# Side-chain chemistry at an antibody interface with uL29

A surface crowded with arginine and lysine poses a chemical problem: their charged tips need water or polar partners, whereas their long stems are hydrophobic. The largely helical site on large ribosomal subunit protein uL29 was such a surface. All structures and effects reported here were computed rather than measured.

Target sequence: MSKIKAADLKELSVEQLEAKLLEAEEESFRLRFRSATEAIDNPTQFRTLRRNVARIKTVLGQKK

Starting antibody Fv: VH: QVQLVQSGAEVKKPGASVKVSCKASGFTFIDYYMHWVRQAPGQRLEWMGWIDPDLDLKIYDAKFQGRVTITRDTSASTAYMELSSLRSEDTAVYYCARSDGTDDGNDVWGQGTLVTVSS VL: DIVMTQSPDSLAVSLGERATINCKSSQSLYYRVFGTNLLAWYQQKPGQPPKLLIYWASTRESGVPDRFSGSGSGTDFTLTISSLQAEDVAVYYCKQDRRGSTFGGGTKVEIK

In silico complex, binder last:
Amino acid sequence: MSKIKAADLKELSVEQLEAKLLEAEEESFRLRFRSATEAIDNPTQFRTLRRNVARIKTVLGQKK
Amino acid sequence: QVQLVQSGAEVKKPGASVKVSCKASGFTFIDYYMHWVRQAPGQRLEWMGWIDPDLDLKIYDAKFQGRVTITRDTSASTAYMELSSLRSEDTAVYYCARSDGTDDGNDVWGQGTLVTVSS
Amino acid sequence: DIVMTQSPDSLAVSLGERATINCKSSQSLYYRVFGTNLLAWYQQKPGQPPKLLIYWASTRESGVPDRFSGSGSGTDFTLTISSLQAEDVAVYYCKQDRRGSTFGGGTKVEIK
């Protein structure tokens, strides 16, 4: 998942934001699976995902 | 060392506003969410809101919506909380606290700022 | 809006005995994106800010002793102190992070 900008998020509908969360769910699963079965030494990937999710979640909270 | 240092205690009259500052040091300010939490004497902790200081994205608890404003100055690594139309019930210790995301709790807290509202 | 209810309001436990604190939410705290529950536990001693003990319902924060454990899922969660120490006298709070944040009412733990 690439870095997300505020302007892009604020213009999205709830459905589009939820679709982005679904993409993040899939990536989260892949990263957790790889961490459990392989040596991963790039914690930046986990943090970047969590930050993107936090931003999407925050904007969803503003709309709901 | 990672820390949050808050502005000093305040005494206010009903109807006034208060603005509490929270200066971050020892970490990259825009990489963390900043929360504001208060606690009246002998009472539970009350979450007031959070801000993503990089994007200036914020939400407030419904109880404080309309009276609270959370802001930041990224060049000063400082978050602010302003509470308007103060009442005696707003007498509390106000804390800032950071989190890495919005899912993993608050690992670093400020020392707290006592705001006393009295006539 | 998610309501958080803690029980009991207070409890007294003998040194070395188990303390059990319950937290109930009005809505599920399960967050599908991370496959976990967004529930944290905090300890607060008099005159101090809260200290994070547990996040994601059961993950212990770095530096927190093994006697602290969290369990539960959905709407029902438990903090357990397996062998109470003198320094564990405090008020304990749960907090949900699923939709904004909401603290529970707190549970005061004392030595019997």
């Amino acid at each position: 998942m690439s870095k997300i900008k505020a302007a892009d998020l604020k213009e999205l509908s709830v459905e589009q934001l939820e679709a982005k969360l679904l993409e993040a769910e899939e990536e989260s699963f892949r990263l957790r699976f790889r961490s459990a079965t392989e040596a991963i030494d790039n914690p930046t990937q986990f943090r970047t995902l969590r930050r993107n999710v936090a931003r999407i979640k925050t904007v969803l909270g503003q709309k709901k | 060392q990672v820390q949050l240092v808050q502005s000093g205690a305040e005494v206010k009259k009903p109807g006034a506003s208060v603005k509490v500052s929270c200066k971050a040091s020892g970490f990259t300010f825009i990489d963390y969410y900043m929360h504001w939490v208060r606690q009246a004497p002998g009472q539970r902790l009350e979450w007031m809101g959070w801000i993503d200081p990089d994007l200036d994205l914020k939400i407030y608890d419904a109880k404080f919506q309309g009276r609270v404003t959370i802001t930041r100055d990224t060049s000063a690594s400082t978050a602010y909380m302003e509470l308007s139309s103060l009442r005696s019930e707003d007498t509390a210790v106000y804390y800032c606290a950071r989190s890495d995301g919005t899912d993993d709790g608050n690992d670093v807290w400020g020392q707290g700022t006592l705001v006393t509202v009295s006539s | 809006d998610i309501v958080m209810t803690q029980s009991p309001d207070s409890l007294a436990v003998s040194l070395g005995e188990r303390a059990t604190i319950n937290c109930k939410s009005s809505q599920s705290l399960y967050y599908r994106v991370f496959g976990t529950n967004l529930l944290a536990w905090y300890q607060q001693k008099p005159g101090q800010p809260p200290k994070l003990l547990i996040y994601w319902a059961s993950t212990r924060e770095s530096g927190v002793p093994d006697r602290f454990s969290g369990s539960g899922s959905g709407t029902d969660f438990t903090l357990t102190i397996s062998s109470l120490q003198a320094e564990d006298v405090a008020v304990y709070y749960c907090k949900q992070d699923r939709r904004g944040s909401t603290f529970g009412g707190g549970t005061k733990v004392e030595i019997k």

Binder residues are marked HC (heavy chain) or LC (light chain), and unmarked residues belong to the target. Numbering is sequential along each chain. In the starting model, HC aspartates paired with Arg47, Arg50 and Arg55, while LC Val33 and LC Phe34 lay against Val53. Each trial was made on, and compared with, the best design so far.

## Trial 1. HC G101S/D103S

Introduced into the binder, HC G101S/D103S lowered the predicted affinity. HC Gly101 had only grazed Arg50 and Ala54, whereas HC Asp103 had formed a salt bridge with Arg50. The variant could not be placed reliably, so its contacts were unknown.

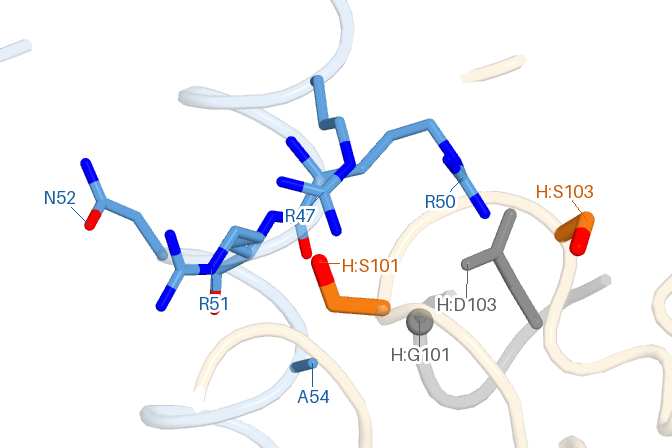
HC G101S/D103S overlaid on the earlier pose near Arg50, Arg51 and Ala54, with old side chains gray, new ones orange and target residues blue. Only one of the repeated predictions is pictured each time, with dashes for its possible hydrogen bonds; a bond that most other predictions lack is treated as absent in the text.

## Trial 2. HC D103S

Under HC D103S alone, the modelled interface became much weaker. No dependable pose emerged, but serine cannot replace the charge that HC Asp103 offered Arg50, which probably explained the loss.

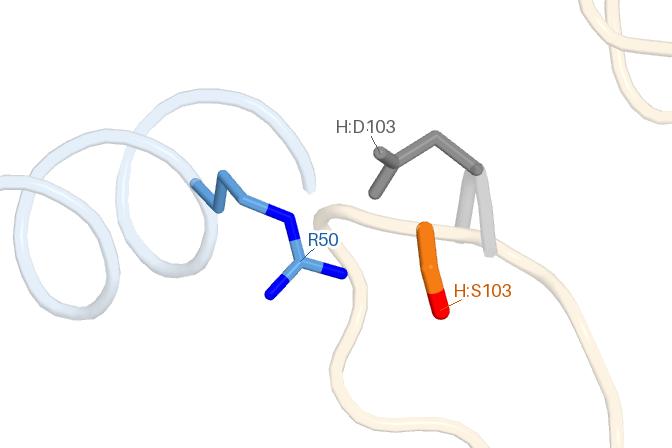
HC D103S overlaid on the earlier pose beside Arg50.

## Trial 3. HC I59T/D103A and LC L38F

When HC I59T/D103A and LC L38F were introduced, predicted binding was weakened. HC Ile59 had brushed Thr58, Gly61 and Gln62, and LC Leu38 had brushed Lys57. The new pose was uncertain. Removing the charge of HC Asp103 was again a plausible cause, although the other edits may have contributed.

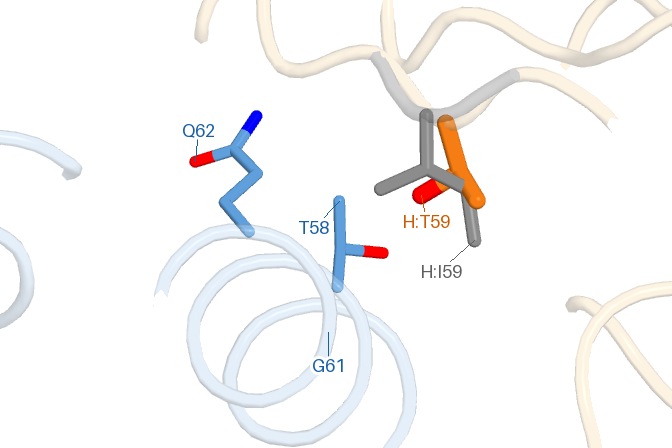
HC I59T with Thr58, Gly61 and Gln62.

## Trial 4. HC L57V

Swapped into the starting design, HC L57V severely impaired predicted binding. HC Leu57 had rested against Lys10 and Val59. The variant had no trustworthy pose, but the shorter valine may have been unable to span these two helical positions.

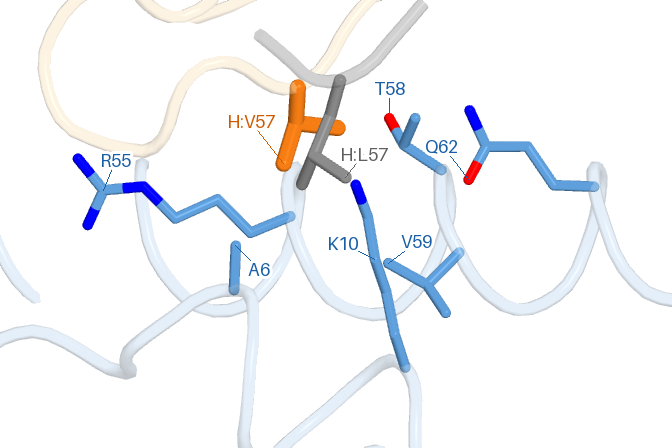
HC L57V among Lys10, Arg55, Thr58 and Val59.

## Trial 5. HC Y32Q/Y33F/L55F

HC Y32Q/Y33F/L55F proved a large gain for predicted binding and was carried forward. HC Leu55 had touched Ala6 and Arg55; the phenylalanine also reached Ile4, Lys5 and Leu9 and made a backbone hydrogen bond with Lys10. HC Phe33 gave up the tyrosine's hydrogen bond to the Arg55 backbone but added packing against Arg51, while HC Gln32 remained peripheral. Broader nonpolar contact plausibly outweighed the lost bonds, which included the bridge from HC Asp100 to Arg50, though no single edit could be credited.

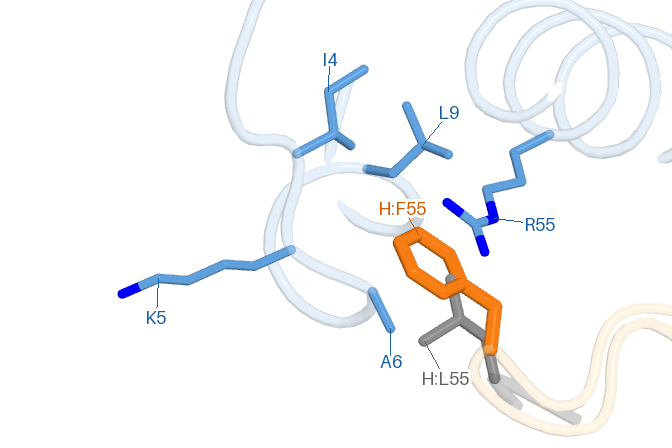
HC L55F with Ile4, Lys5, Ala6, Leu9 and Arg55.

## Trial 6. HC D52N/G101Y and LC F34L

HC D52N/G101Y with LC F34L gave a sharply reduced predicted affinity. The edits removed a salt bridge to Arg55, placed a bulky ring near Arg50 and Arg51, and shrank the LC side chain covering Arg50 and Val53. Without a credible pose, these possible causes could not be distinguished.

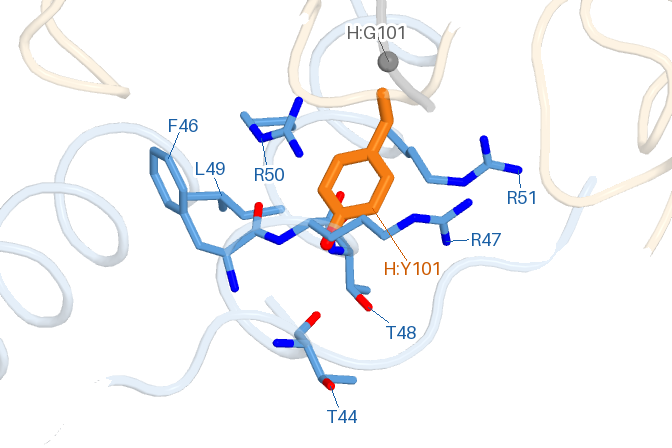
HC G101Y overlaid on the earlier pose near Arg47, Arg50 and Arg51.

## Trial 7. HC F55L and LC R32S

Under HC F55L and LC R32S, the computed interface became weaker. HC Leu55 retreated to Ala6 and Arg55, and LC Ser32 could not keep the arginine's salt bridge to Glu25. Either loss may have mattered, and a new hydrogen bond from HC Trp50 to Thr58 did not compensate.

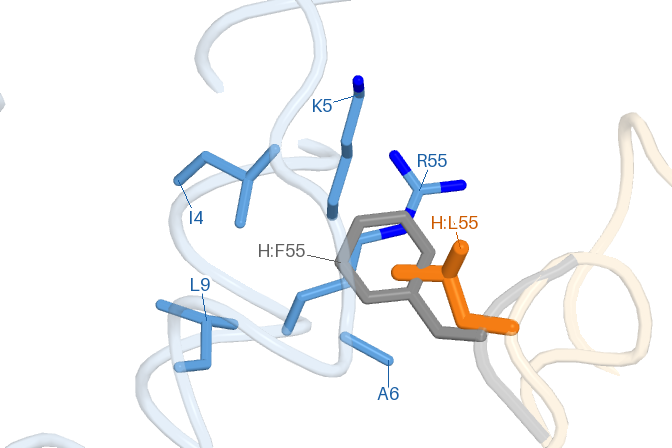
HC F55L with Ile4, Lys5, Ala6, Leu9 and Arg55.

## Trial 8. HC T102P and LC L38D

When HC T102P and LC L38D were introduced, predicted binding improved, and both were retained. HC Pro102 sat against Ala54 as the threonine had, perhaps stiffening CDR-H3. LC Asp38 bridged to Arg50, where the leucine had made no lasting contact. LC Tyr31 also gained a hydrogen bond to Lys57, and LC Phe34 spread onto Ser28 and Leu49. Loop rigidity, charge pairing or both could have been responsible.

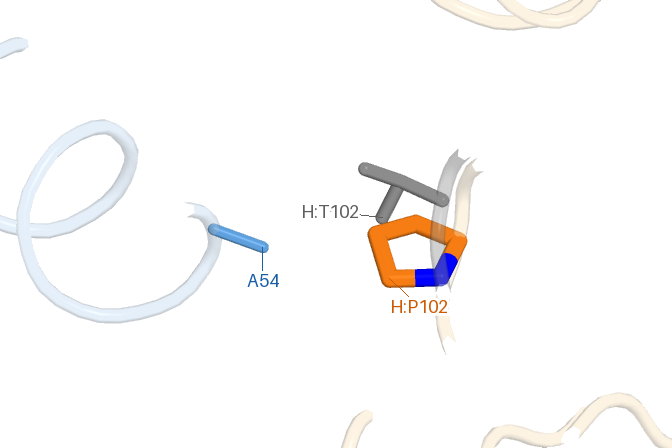
HC T102P beside Ala54.

## Trial 9. HC L57Y and LC G35A

Swapped into the best design so far, HC L57Y and LC G35A greatly impaired predicted binding. HC Tyr57 kept the leucine's contacts with Arg55, Thr58 and Val59 but lost Lys10, and nearby HC Phe55 lost Leu9 and Lys10. LC Ala35 pressed more closely on Arg32 than the glycine had. Together with the valine result, this suggested that HC position 57 required a particular shape, although the LC edit could share the blame.

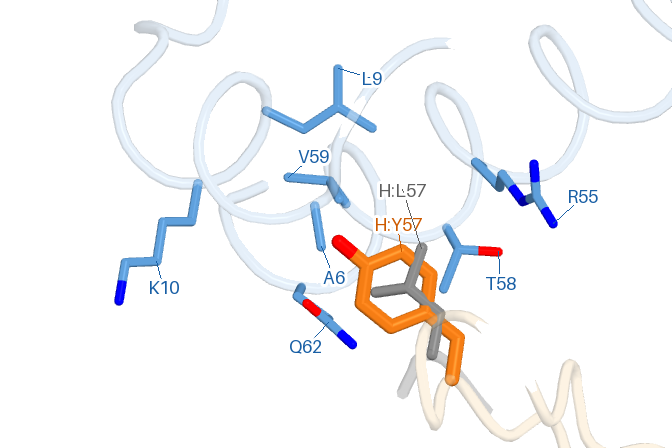
HC L57Y among Leu9, Lys10, Arg55, Thr58 and Val59.

## Trial 10. HC G101S

HC G101S was a gain for predicted binding and was kept. The glycine had merely skimmed Arg51, whereas HC Ser101 nestled against both Arg50 and Arg51, apparently filling a small gap. The same edit had appeared in the first trial, but there it accompanied the loss of HC Asp103.

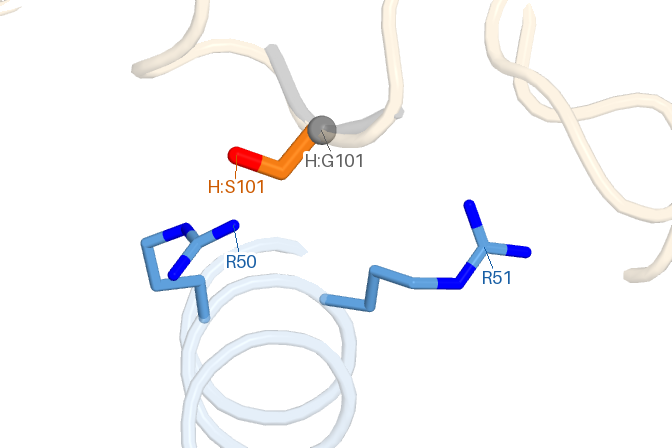
HC G101S with Arg50 and Arg51.

## Trial 11. HC S101A/D104E and LC R98E

HC S101A/D104E with LC R98E compromised the predicted affinity. HC Ala101 lost the serine's contact with Arg51, while HC Glu104 preserved the bridge to Arg50. LC Glu98 removed a like charge near Lys57 but scarcely reached that lysine, whose hydrogen bond with LC Tyr31 disappeared. Any electrostatic relief seemed insufficient to offset the lost contacts.

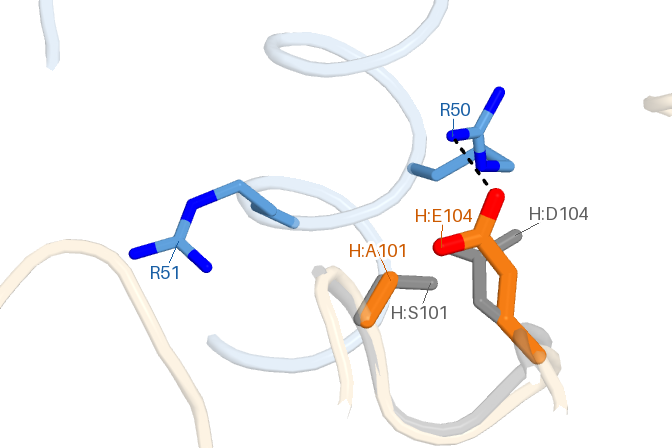
HC S101A/D104E with Arg50 and Arg51.

## Trial 12. HC F33V/D54N and LC Y31N

Under HC F33V/D54N and LC Y31N, the modelled interface became far weaker. HC Val33 lost the ring's packing against Arg51, neutral HC Asn54 gave up the bridge to Arg55, and the shorter LC Asn31 no longer bonded to Lys57. The cost was probably shared, since each edit released a different basic residue.

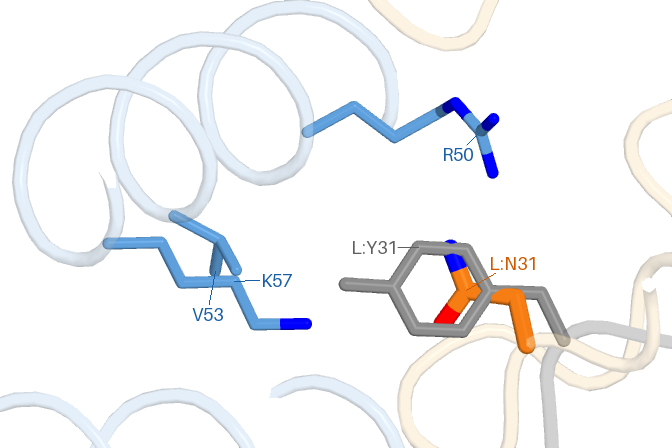
LC Y31N with Arg50, Val53 and Lys57.

## Trial 13. HC D31P/I59P and LC Y30N

When HC D31P/I59P and LC Y30N were introduced, predicted binding was markedly weakened. HC Pro31 lost the aspartate's backbone hydrogen bonds with Arg47 and Arg51, and the bridge from HC Asp100 to Arg47 also broke. HC Pro59 still met Thr58, and LC Asn30 lost only a marginal contact with Arg32. Proline restricts the backbone and may have distorted either HC loop.

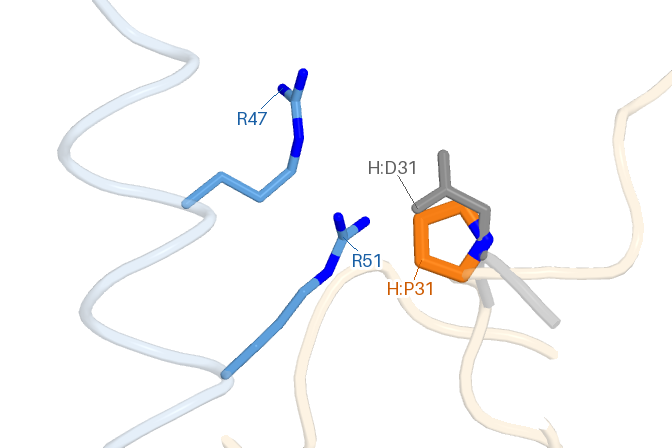
HC D31P with Arg47 and Arg51.

## Trial 14. HC F55V

Swapped in alone, HC F55V impaired predicted binding. HC Val55 retained Lys5 and Ala6 but lost Ile4, Leu9, Arg55 and the backbone bond with Lys10. New salt bridges elsewhere did not make up the deficit, supporting the inference that this patch suited a broad ring.

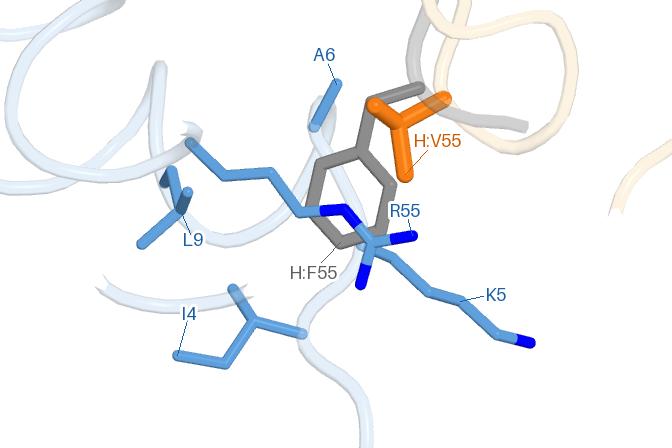
HC F55V with Ile4, Lys5, Ala6, Leu9 and Arg55.

## Trial 15. LC R32K

LC R32K was essentially neutral for predicted binding and was not adopted. Both side chains were positive, and both residues made a backbone hydrogen bond with the target's Arg32, which presumably did not require a guanidinium group on the binder.

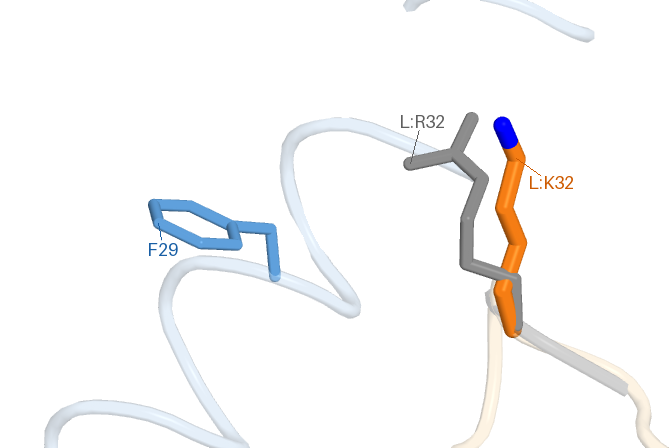
LC R32K near the target's Phe29.

## Trial 16. HC D100L

Introduced into the binder, HC D100L reduced the predicted affinity. HC Leu100 still lay against Arg47 but lost the aspartate's salt bridge to it and its backbone bond with Arg51. The link from HC Asp31 to Arg47 also vanished, suggesting that packing alone could not sustain this polar network.

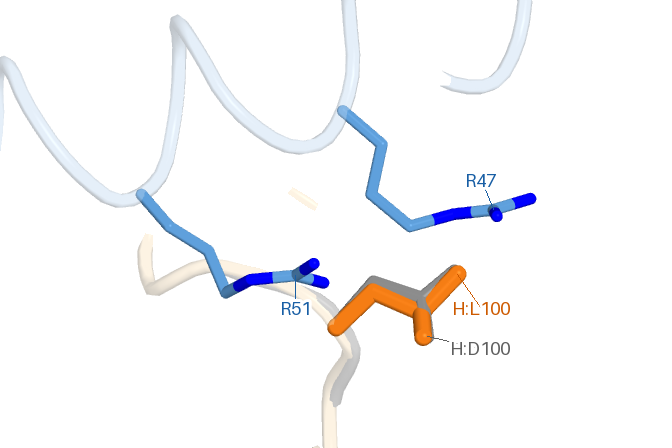
HC D100L with Arg47 and Arg51.

## Trial 17. HC P102E

Under HC P102E, the computed interface became weaker. HC Glu102 kept the proline's contact with Ala54 and added a salt bridge to Lys57. However, HC Trp50 left Thr58, and HC Asp103 replaced HC Asp104 as a partner for Arg50. The contacts did not clearly explain the decline; a more flexible loop was one possibility.

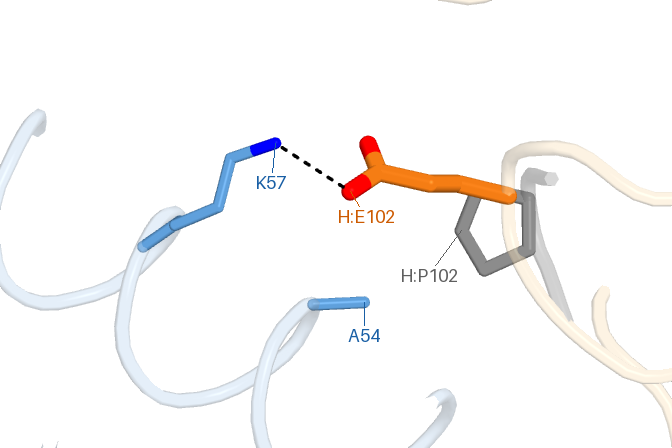
HC P102E with Ala54 and Lys57.

## What the target wants from a binder

The best design overall came from trial 10 and carried HC Y32Q/Y33F/L55F/G101S/T102P and LC L38D. Its modelled interface was confident, and its predicted binding far exceeded that of the start.

Final design: VH: QVQLVQSGAEVKKPGASVKVSCKASGFTFIDQFMHWVRQAPGQRLEWMGWIDPDFDLKIYDAKFQGRVTITRDTSASTAYMELSSLRSEDTAVYYCARSDSPDDGNDVWGQGTLVTVSS VL: DIVMTQSPDSLAVSLGERATINCKSSQSLYYRVFGTNDLAWYQQKPGQPPKLLIYWASTRESGVPDRFSGSGSGTDFTLTISSLQAEDVAVYYCKQDRRGSTFGGGTKVEIK

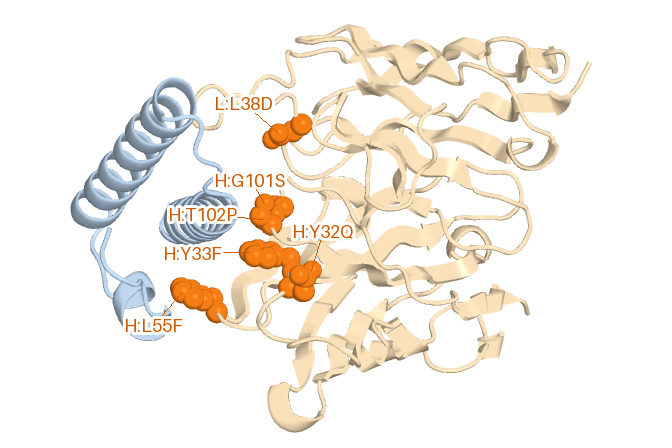
The final complex, with the target pale blue, the binder pale orange and the side chains that differ from the start as orange spheres.

The predictions favored aspartates facing the arginines: HC Asp100 at Arg47 and, less directly tested, HC Asp52 and HC Asp54 at Arg55 and HC Asp104 at Arg50. Neutralizing HC Asp103 was unfavorable in the starting design, although neither it nor LC Asp38 held a steady bridge in the final model.

They also favored closely fitted packing: HC Phe55 across Ile4, Ala6 and Leu9, HC Leu57 at Val59, the small HC Ser101 against Arg50 and Arg51, and HC Pro102 over Ala54. HC Phe33, LC Tyr31 and LC Phe34 appeared useful, but were altered only in combinations.

They argued against shrinking these hydrophobic side chains, placing tyrosine at HC positions 57 or 101, or putting proline at HC position 31, though the last two cautions rested on combined edits. Even on so basic a surface, an added salt bridge did not guarantee stronger predicted binding.